User: I want to learn what makes a nanobody better against one target, the UPF0033 domain-containing protein from Pseudomonadota. Residues are numbered sequentially along each chain.
Target sequence: MSALTEELDLTLYGCPMHYIKAREAIKNIALEQDIKLLVNTGNAVTEMLNSLRQDGQHCEITTEDVLTTTILVRRKR
Starting nanobody sequence: QVQLQESGGGLVQAGGSLRLSCAASERTDDISAMGWFRQGPGKEREFAAAIIWSDDSTYYADSVKGRFTISRDNDKNTVYLQMNSLKPDDTAVYYCAARKGSPGRKVRRIPLDYYWGQGTQVTVSS

Folding the sequences together gives this model.
């Protein structure tokens, strides 16, 4: 069975709460597991990427819509 | 259910201005964004402008940048679209849209869903 990737909708949160919620969720997955974050397109994405990468996580954008961007995060720490 | 009520459409001369309004029928803490899409004659519906509720960031289609301004009042369930320097190509039905957030973890992606208004006609004549 393939592993299922969890998704977390963070579009209701502004800075820094969206990052705080993301960090909490990442702590609850195992190392090398993935989570997808739904984040408002724009500055929130930049802030999330910068913060999570500074935390040592691997992050990539997998989809972009006009208002919503999906970030795939692999827990490395 | 969120219901959206648009107002402010009409007939205007090229170079003129209109202001559209959209009010959500109820206050909800789960609206993540509101905005406007438009559909001109014989065209597909296209994005025009949006505002993100959490930080008031604004986004515009290239075709309206510098001419249209989206804003909201202190009631976070109401948005406005100020349309300046209107051109005949701006003729369209303008639809208000609201994106509802879906908090919590999900196993699969929730499709991007908008709640839609009924539309208001904007007609720009030469």
């Amino acid at each position: 069975m393939s592993a299922l990737t969890e998704e977390l909708d963070l579009t209701l949160y502004g800075c820094p709460m969206h990052y705080i919620k993301a960090r909490e969720a990442i702590k609850n997955i195992a190392l090398e597991q993935d989570i997808k974050l739904l984040v408002n397109t724009g500055n929130a994405v930049t802030e999330m990427l910068n913060s999570l990468r500074q935390d040592g996580q691997h992050c990539e954008i997998t989809t972009e819509d006009v208002l919503t961007t999906t970030i795939l995060v692999r827990r490395k720490r | 259910q969120v219901q959206l009520q648009e107002s402010g459409g009409g007939l205007v001369q090229a170079g003129g201005s209109l202001r559209l309004s959209c009010a959500a029928s109820e206050r909800t803490d789960d609206i993540s964004a509101m905005g406007w899409f438009r559909q001109g004659p014989g065209k597909e519906r296209e994005f025009a402008a949006a505002i993100i509720w959490s930080d008031d960031s604004t986004y515009y289609a290239d075709s309206v940048k510098g001419r249209f301004t989206i804003s909201r009042d202190n009631d976070k369930n109401t948005v406005y679209l100020q349309m300046n320097s209107l051109k005949p190509d701006d003729t369209a039905v303008y639809y208000c849209a609201a994106r509802k957030g879906s908090p919590g973890r999900k196993v699969r992606r929730i499709p991007l869903d908008y709640y839609w208004g009924q539309g208001t006609q904007v007609t720009v004549s030469s």
How does the starting design sit?

Advisor: Its three CDRs lie across target strands and the loops between them. From CDR1, S32 packs on target T11. From CDR2, A50 and I52 pack on L67, I52 also touches N40, and the Y59 side chain hydrogen-bonds to the backbone of T41 while packing on G42. CDR3 covers the most ground: R99 hydrogen-bonds to T11 and T68, the backbones of S102 and R109 hydrogen-bond to D9 and E7, P103 packs on L12, L112 on D65, and Y114 on L67. Framework residue F47 adds packing on V66. These structures and every outcome below are computed, not measured, and may be mistaken.

User: Trial 1 is G101V+Y114N, both in CDR3. How does the pair alter the way the binder recognises the target?

Advisor: Recognition is predicted to worsen, so the starting design remains the running best. G101 sits loosely near target D9, T11 and L12, while Y114 packs on L67. Neither V101 nor N114 is placed with confidence. Asparagine lacks the aromatic ring that covers L67, which may be part of the loss, but the trial can't separate the two substitutions.

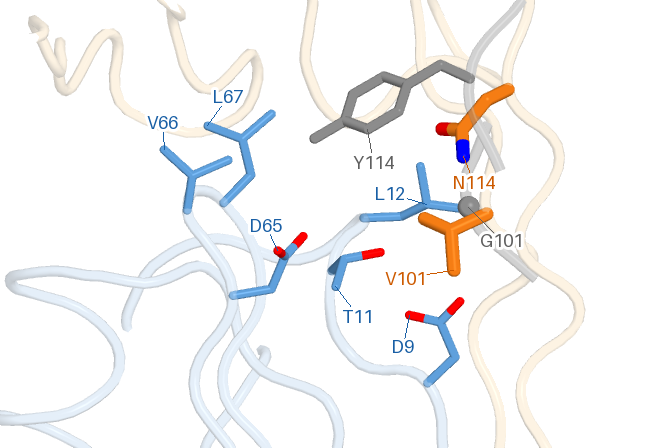
Trial 1, G101V+Y114N, laid onto the earlier design's pose near target D9, T11, L12, D65, V66 and L67, with old side chains in gray, new ones in orange and target residues in blue. Dashes in these pictures mark polar contacts in a single prediction; the text counts only contacts that most of the models share.

User: Trial 2 is Y59W+S102T, one substitution in CDR2 and one in CDR3. What is the expected binding outcome?

Advisor: Probably improved binding, and the pair is carried forward. Y59 had a side-chain hydrogen bond to the backbone of T41 and packed on G42. W59 gives up that bond but packs on T41, G42 and L67. T102 keeps the backbone hydrogen bond to D9 that S102 made. The larger aromatic surface at 59 plausibly helps, though S102T could share the credit.

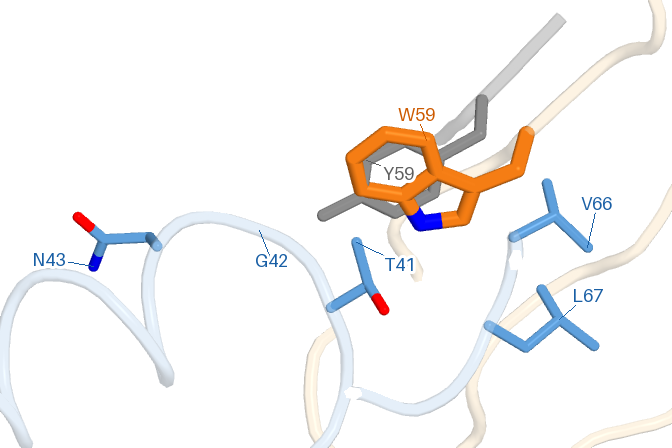
Trial 2, Y59W, shown with target T41, G42, N43, V66 and L67.

User: Trial 3 moves to CDR1 with D29L+S32N. Would the binder hold the target more firmly?

Advisor: No, it is predicted to hold much less firmly, and the running best stays as it was. D29 was only loosely near L12, while S32 packed on T11. Neither L29 nor N32 gets a dependable placement. The contacts don't say why the loss is so large, or which substitution drives it.

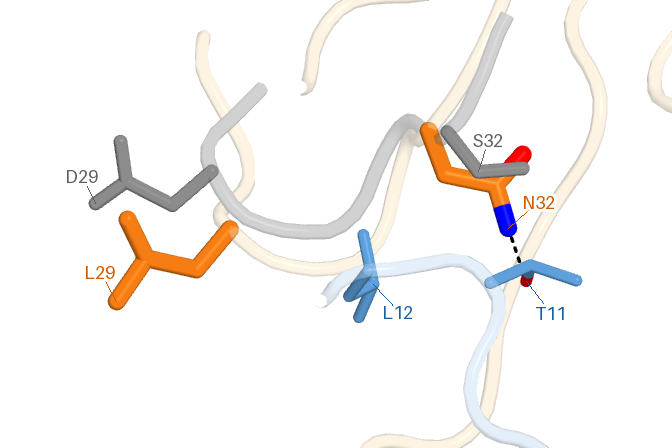
Trial 3, D29L+S32N, shown with target T11 and L12.

User: Trial 4 changes one of those positions alone, S32Q. Does the variant gain or lose affinity compared with the running best?

Advisor: It is predicted to gain affinity, by a large margin, and Q32 is carried forward. S32 only packed on T11. Q32 keeps that packing and adds hydrogen bonds to N40, to T68 and, through its side chain, to the backbone of L67. Glutamine's longer polar side chain probably reaches partners that serine can't. Other contacts shift too: R99 forms a salt bridge with D9 and I110 packs on E7 and L8, while W59 loses its packing on T41 and L67, and R99 its packing on T11. As the only substitution, S32Q earns the predicted gain outright.

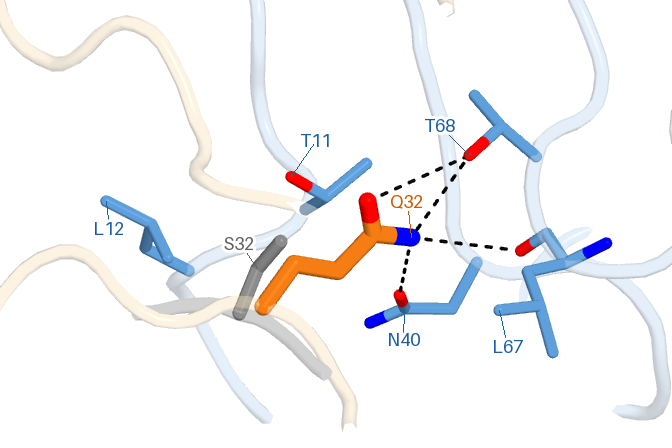
Trial 4, S32Q, shown with target T11, L12, N40, L67 and T68.

User: Trial 5 is S54N+I110F, in CDR2 and CDR3. How does binding shift, if at all?

Advisor: It is expected to shift sharply downward, so neither substitution is kept. S54 lies loosely among T11, L12, Y13, G14 and N40. I110 is far more engaged: its backbone hydrogen-bonds to E7, and it packs on E7, L8, D9 and L38. Neither replacement is confidently posed. Phenylalanine's bulkier ring may not fit where isoleucine packs on so many neighbours, but S54N came with it, so the blame is shared.

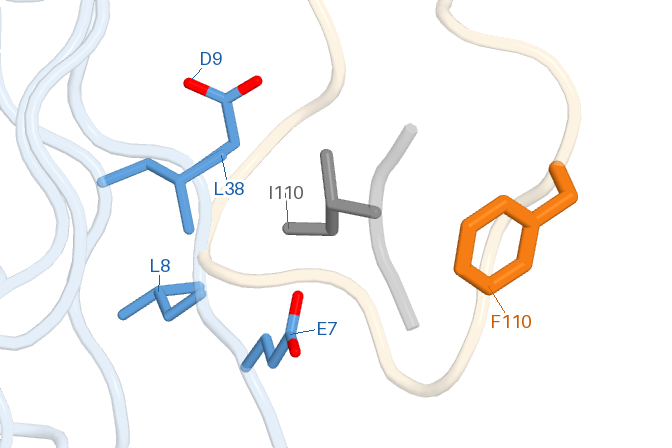
Trial 5, I110F, laid onto the earlier design's pose near target E7, L8, D9 and L38.

User: Trial 6 stays in CDR3 with R109L+L112F. How is recognition altered?

Advisor: Recognition is predicted to worsen greatly, and the running best stands. R109 is loosely near E7, and L112 packs on T68. The model settles on no clear position for L109 or F112. Leucine removes a positive charge close to the negative E7, which could hurt, but the effect of L112F can't be told apart from it.

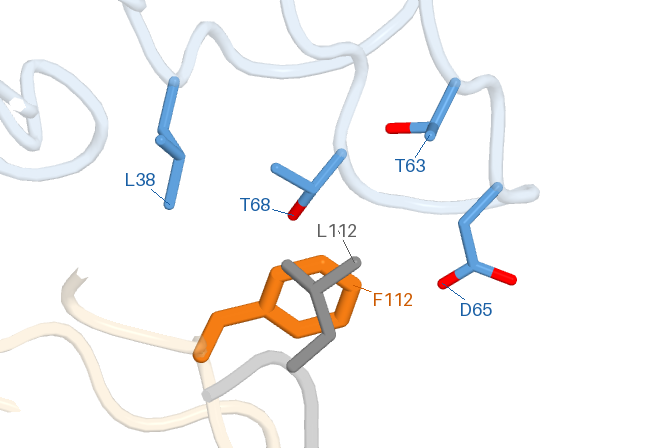
Trial 6, L112F, shown with target L38, T63, D65 and T68.

User: Trial 7 is L112Y+Y114S, again in CDR3. What is the expected binding outcome?

Advisor: Probably much diminished binding, and the pair is dropped. L112 packs on T68, while Y114 now hydrogen-bonds to D65 as well as packing on L67. Neither new residue has a reliable pose. Serine has no ring to lay against L67, a likely part of the loss, though L112Y may contribute.

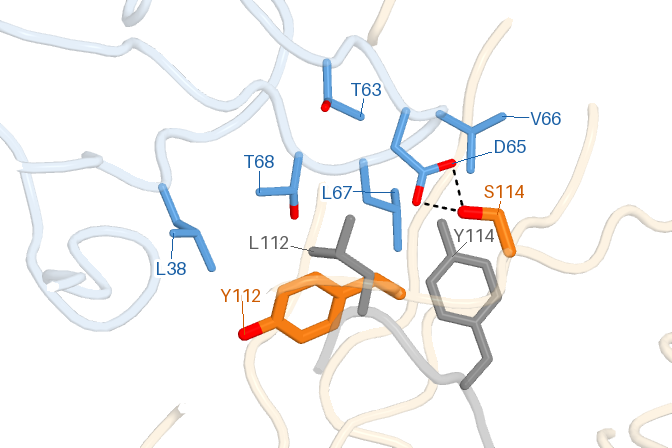
Trial 7, L112Y+Y114S, shown with target L38, T63, D65, V66, L67 and T68.

User: Trial 8 is Y114W alone, so the ring is kept in a larger form. Would the binder hold on more firmly?

Advisor: No, less firmly by prediction, and Y114 stays. W114 still packs on L67 but loses the hydrogen bond to D65, plausibly because tryptophan has no hydroxyl group. Nearby, I52 gains packing on L67, and W59 on T41 and L67. Against that, Q32 loses its bond to the backbone of L67, R99 its salt bridge with D9, and L112 its packing on T68. With no second substitution, this loss belongs to Y114W.

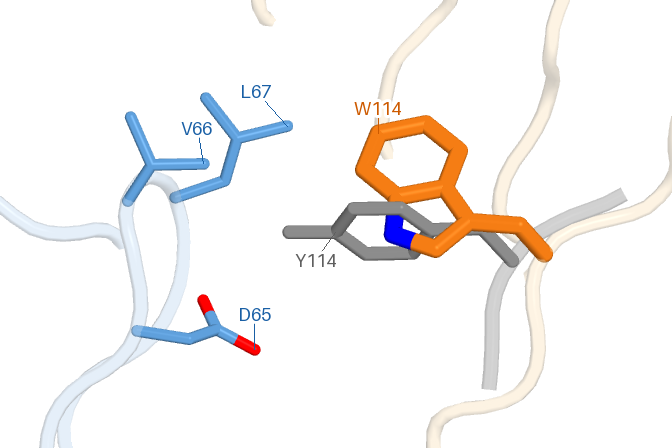
Trial 8, Y114W, shown with target D65, V66 and L67.

User: Trial 9 is R105K+I110F, both in CDR3. Does the variant gain or lose affinity?

Advisor: It is predicted to lose a great deal of affinity, so the running best is unchanged. R105 is only loosely near E7 and L8, while I110 has the backbone bond to E7 and the packing described in trial 5. Neither K105 nor F110 is placed with certainty. This is I110F's second large predicted loss, each time with a different partner. That fits a poor match for the bulky ring but doesn't isolate it.

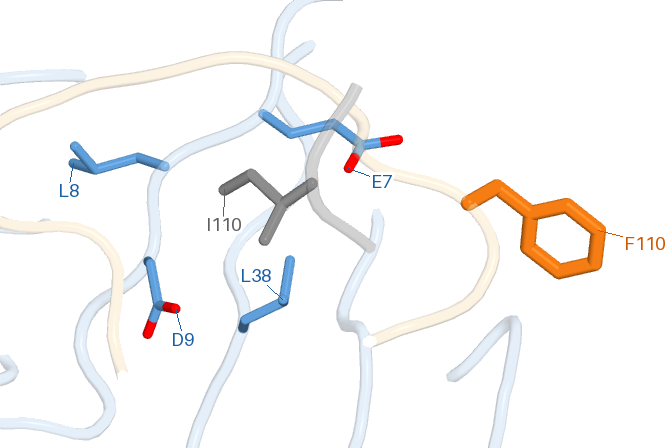
Trial 9, I110F, laid onto the earlier design's pose near target E7, L8, D9 and L38.

User: Trial 10 is a single CDR2 substitution, I52V. How does binding shift, if at all?

Advisor: It is predicted to shift downward, and I52 is retained. I52 packs on N40, whereas V52 is left only loosely near N40 and L67. Valine is slightly smaller, so it probably fills the space less well. Here the loss can be assigned to the one substitution.

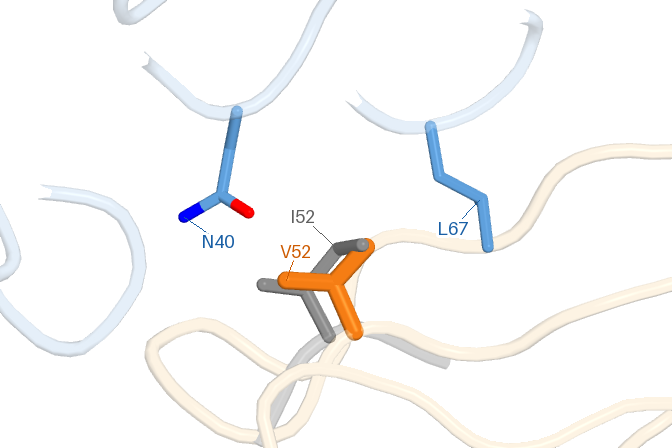
Trial 10, I52V, shown with target N40 and L67.

User: Trial 11 is G101Y+V107L, in CDR3. How does it alter recognition?

Advisor: Recognition is predicted to worsen by a wide margin, and neither substitution is adopted. G101 is loosely near D9, T11 and L12, and V107 joins E7 backbone to backbone. Both replacements lack a confident pose. Tyrosine brings considerable bulk where glycine had no side chain, which may cause crowding, but V107L could be equally responsible.

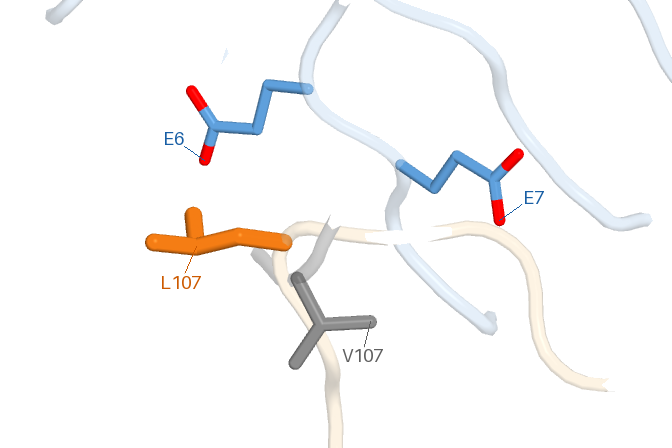
Trial 11, V107L, shown with target E6 and E7.

User: Trial 12 is S54V+V107N, spanning CDR2 and CDR3. What is the expected binding outcome?

Advisor: Probably improved binding, and the pair joins the running best. S54 made only loose contacts, while V54 packs on L12, Y13 and G14. N107 loses the backbone bond to E7 and sits loosely near L4, T5 and E6. Elsewhere, R105 now packs on A25 and L112 on L38. Nonpolar valine likely suits L12 and Y13 better than serine, but the gain belongs to the pair.

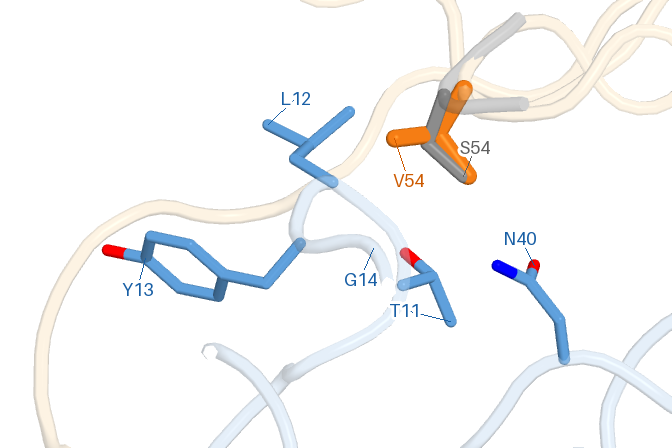
Trial 12, S54V, shown with target T11, L12, Y13, G14 and N40.

User: Trial 13 is A50R+R108Y, also across CDR2 and CDR3. Would the binder hold on more firmly?

Advisor: Yes, more firmly by prediction, and both substitutions are carried forward. A50 packed on L67. R50 does too, and its side chain adds hydrogen bonds to the backbones of T41 and V66. Residue 108 is loosely placed before and after, near L4 and E7. A33 gains packing on L67 and P103 on L12, while W59 loses G42 and R105 loses A25. Arginine's long polar side chain offers the clearer explanation, but R108Y isn't ruled out.

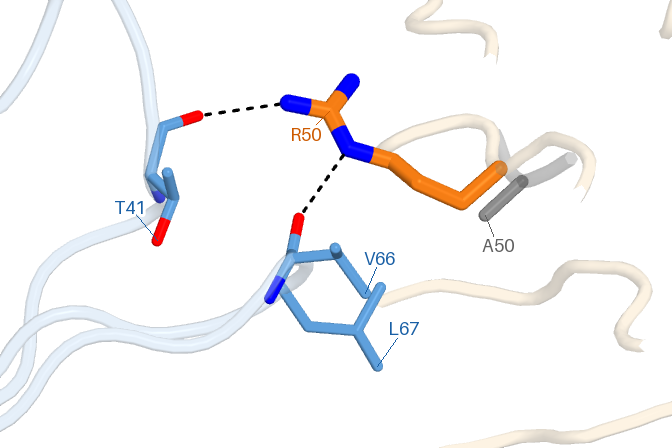
Trial 13, A50R, shown with target T41, V66 and L67.

User: Trial 14 is R99H+N107Y in CDR3. Does the variant gain or lose affinity?

Advisor: It is predicted to lose affinity heavily, and the running best holds. R99 forms a salt bridge with D9, while N107 is only loosely near L4. Neither H99 nor Y107 has a trustworthy pose. Histidine is shorter than arginine and usually carries less positive charge, so it probably pairs less well with D9. N107Y's share is unknown.

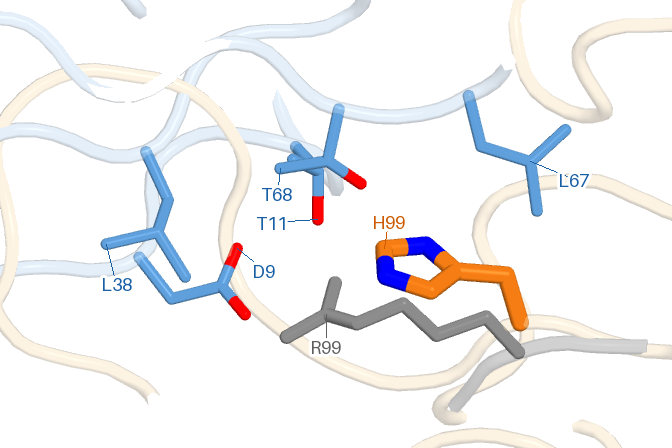
Trial 14, R99H, laid onto the earlier design's pose near target D9, T11, L38, L67 and T68.

User: Trial 15 is R109K+I110R, neighbours in CDR3. How does binding shift, if at all?

Advisor: It is predicted to shift far downward, so R109 and I110 remain. R109 packs on E7, but K109 has no steady contact with the target. I110's backbone bond to E7 and its packing on E7, L8, D9 and L38 give way to a loose approach to E7 by R110. V54 also loses Y13 and G14. A charged side chain is probably a poor match for nonpolar L8 and L38, though R109K is tied up in the same result.

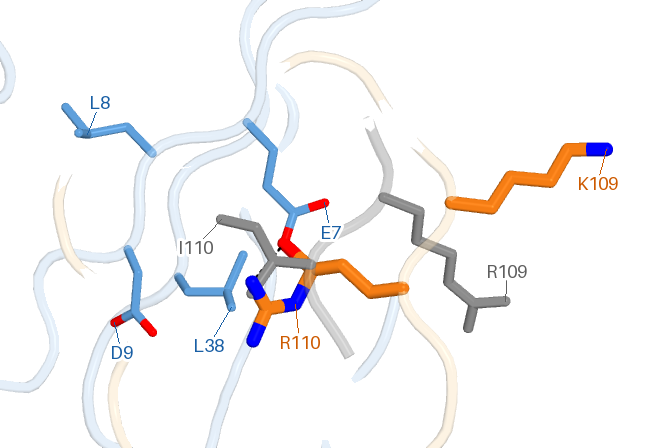
Trial 15, R109K+I110R, shown with target E7, L8, D9 and L38.

User: Trial 16 is R105K alone. How does it alter recognition?

Advisor: Recognition is predicted to be about unchanged, so R105 stays in the running best. R105 packs on E6. K105 does the same and adds a salt bridge with E6, yet no clear gain is predicted. Both side chains are positively charged, which may be why they are nearly interchangeable here.

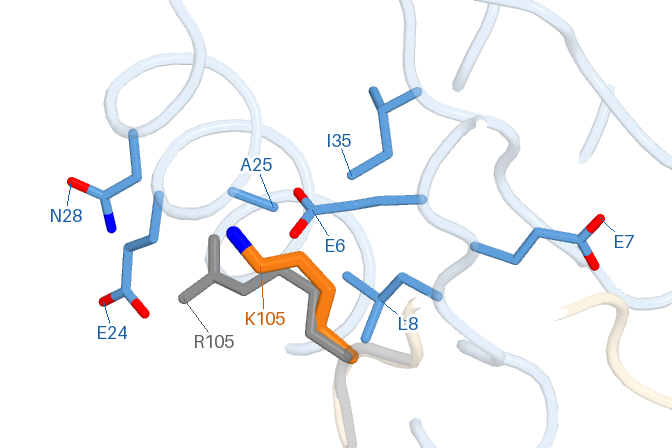
Trial 16, R105K, shown with target E6, E7, L8, E24, A25, N28 and I35.

User: That was the last trial. Which design comes out on top?

Advisor: It is the running best from trial 13, carrying S32Q, A50R, S54V, Y59W, S102T, V107N and R108Y. It is predicted to bind far better than the starting design.
Final nanobody sequence: QVQLQESGGGLVQAGGSLRLSCAASERTDDIQAMGWFRQGPGKEREFAARIIWVDDSTWYADSVKGRFTISRDNDKNTVYLQMNSLKPDDTAVYYCAARKGTPGRKNYRIPLDYYWGQGTQVTVSS

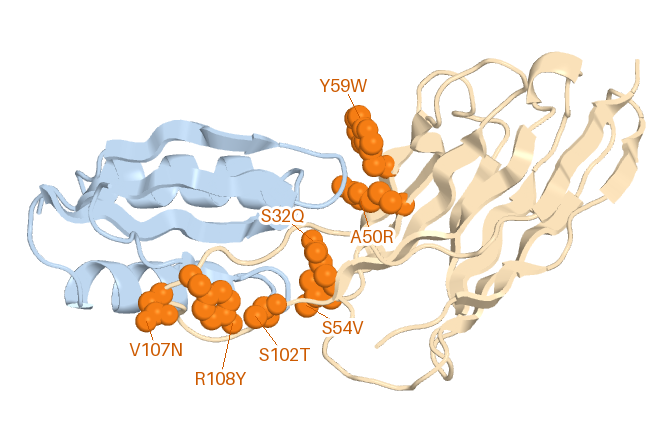
The whole final complex, with the target in pale blue, the binder in pale orange and the side chains that differ from the start as orange spheres.

User: So what does this target want from a binder?

Advisor: The predictions favor a polar side chain with reach at 32, where glutamine alone brought a large gain by bonding to N40, T68 and the backbone of L67. Position 52 wants isoleucine, since valine alone was worse. Position 114 wants tyrosine, which covers L67 and bonds to D65: tryptophan alone was worse, and asparagine and serine did poorly in pairs.

Other lessons are less certain because substitutions came together. Arginine at 50 and valine at 54 appear in improved pairs and make sensible contacts, the first with the backbones of T41 and V66, the second with L12, Y13 and G14. Tryptophan at 59 also arrived in an improved pair, but its contacts come and go, so its role is unclear.

In CDR3, the predictions favor positive charge facing the target's acidic residues: arginine at 99 near D9, arginine at 109 near E7, and either arginine or lysine at 105 near E6. Isoleucine at 110 looks central, packing on L8 and L38, and every pair that replaced it fared far worse. Leucine at 112 and glycine at 101 also look best left alone, though no trial tested either singly.

What to avoid, then, is extra bulk at 101 or 110, charge at 110, and trading away the tyrosine at 114.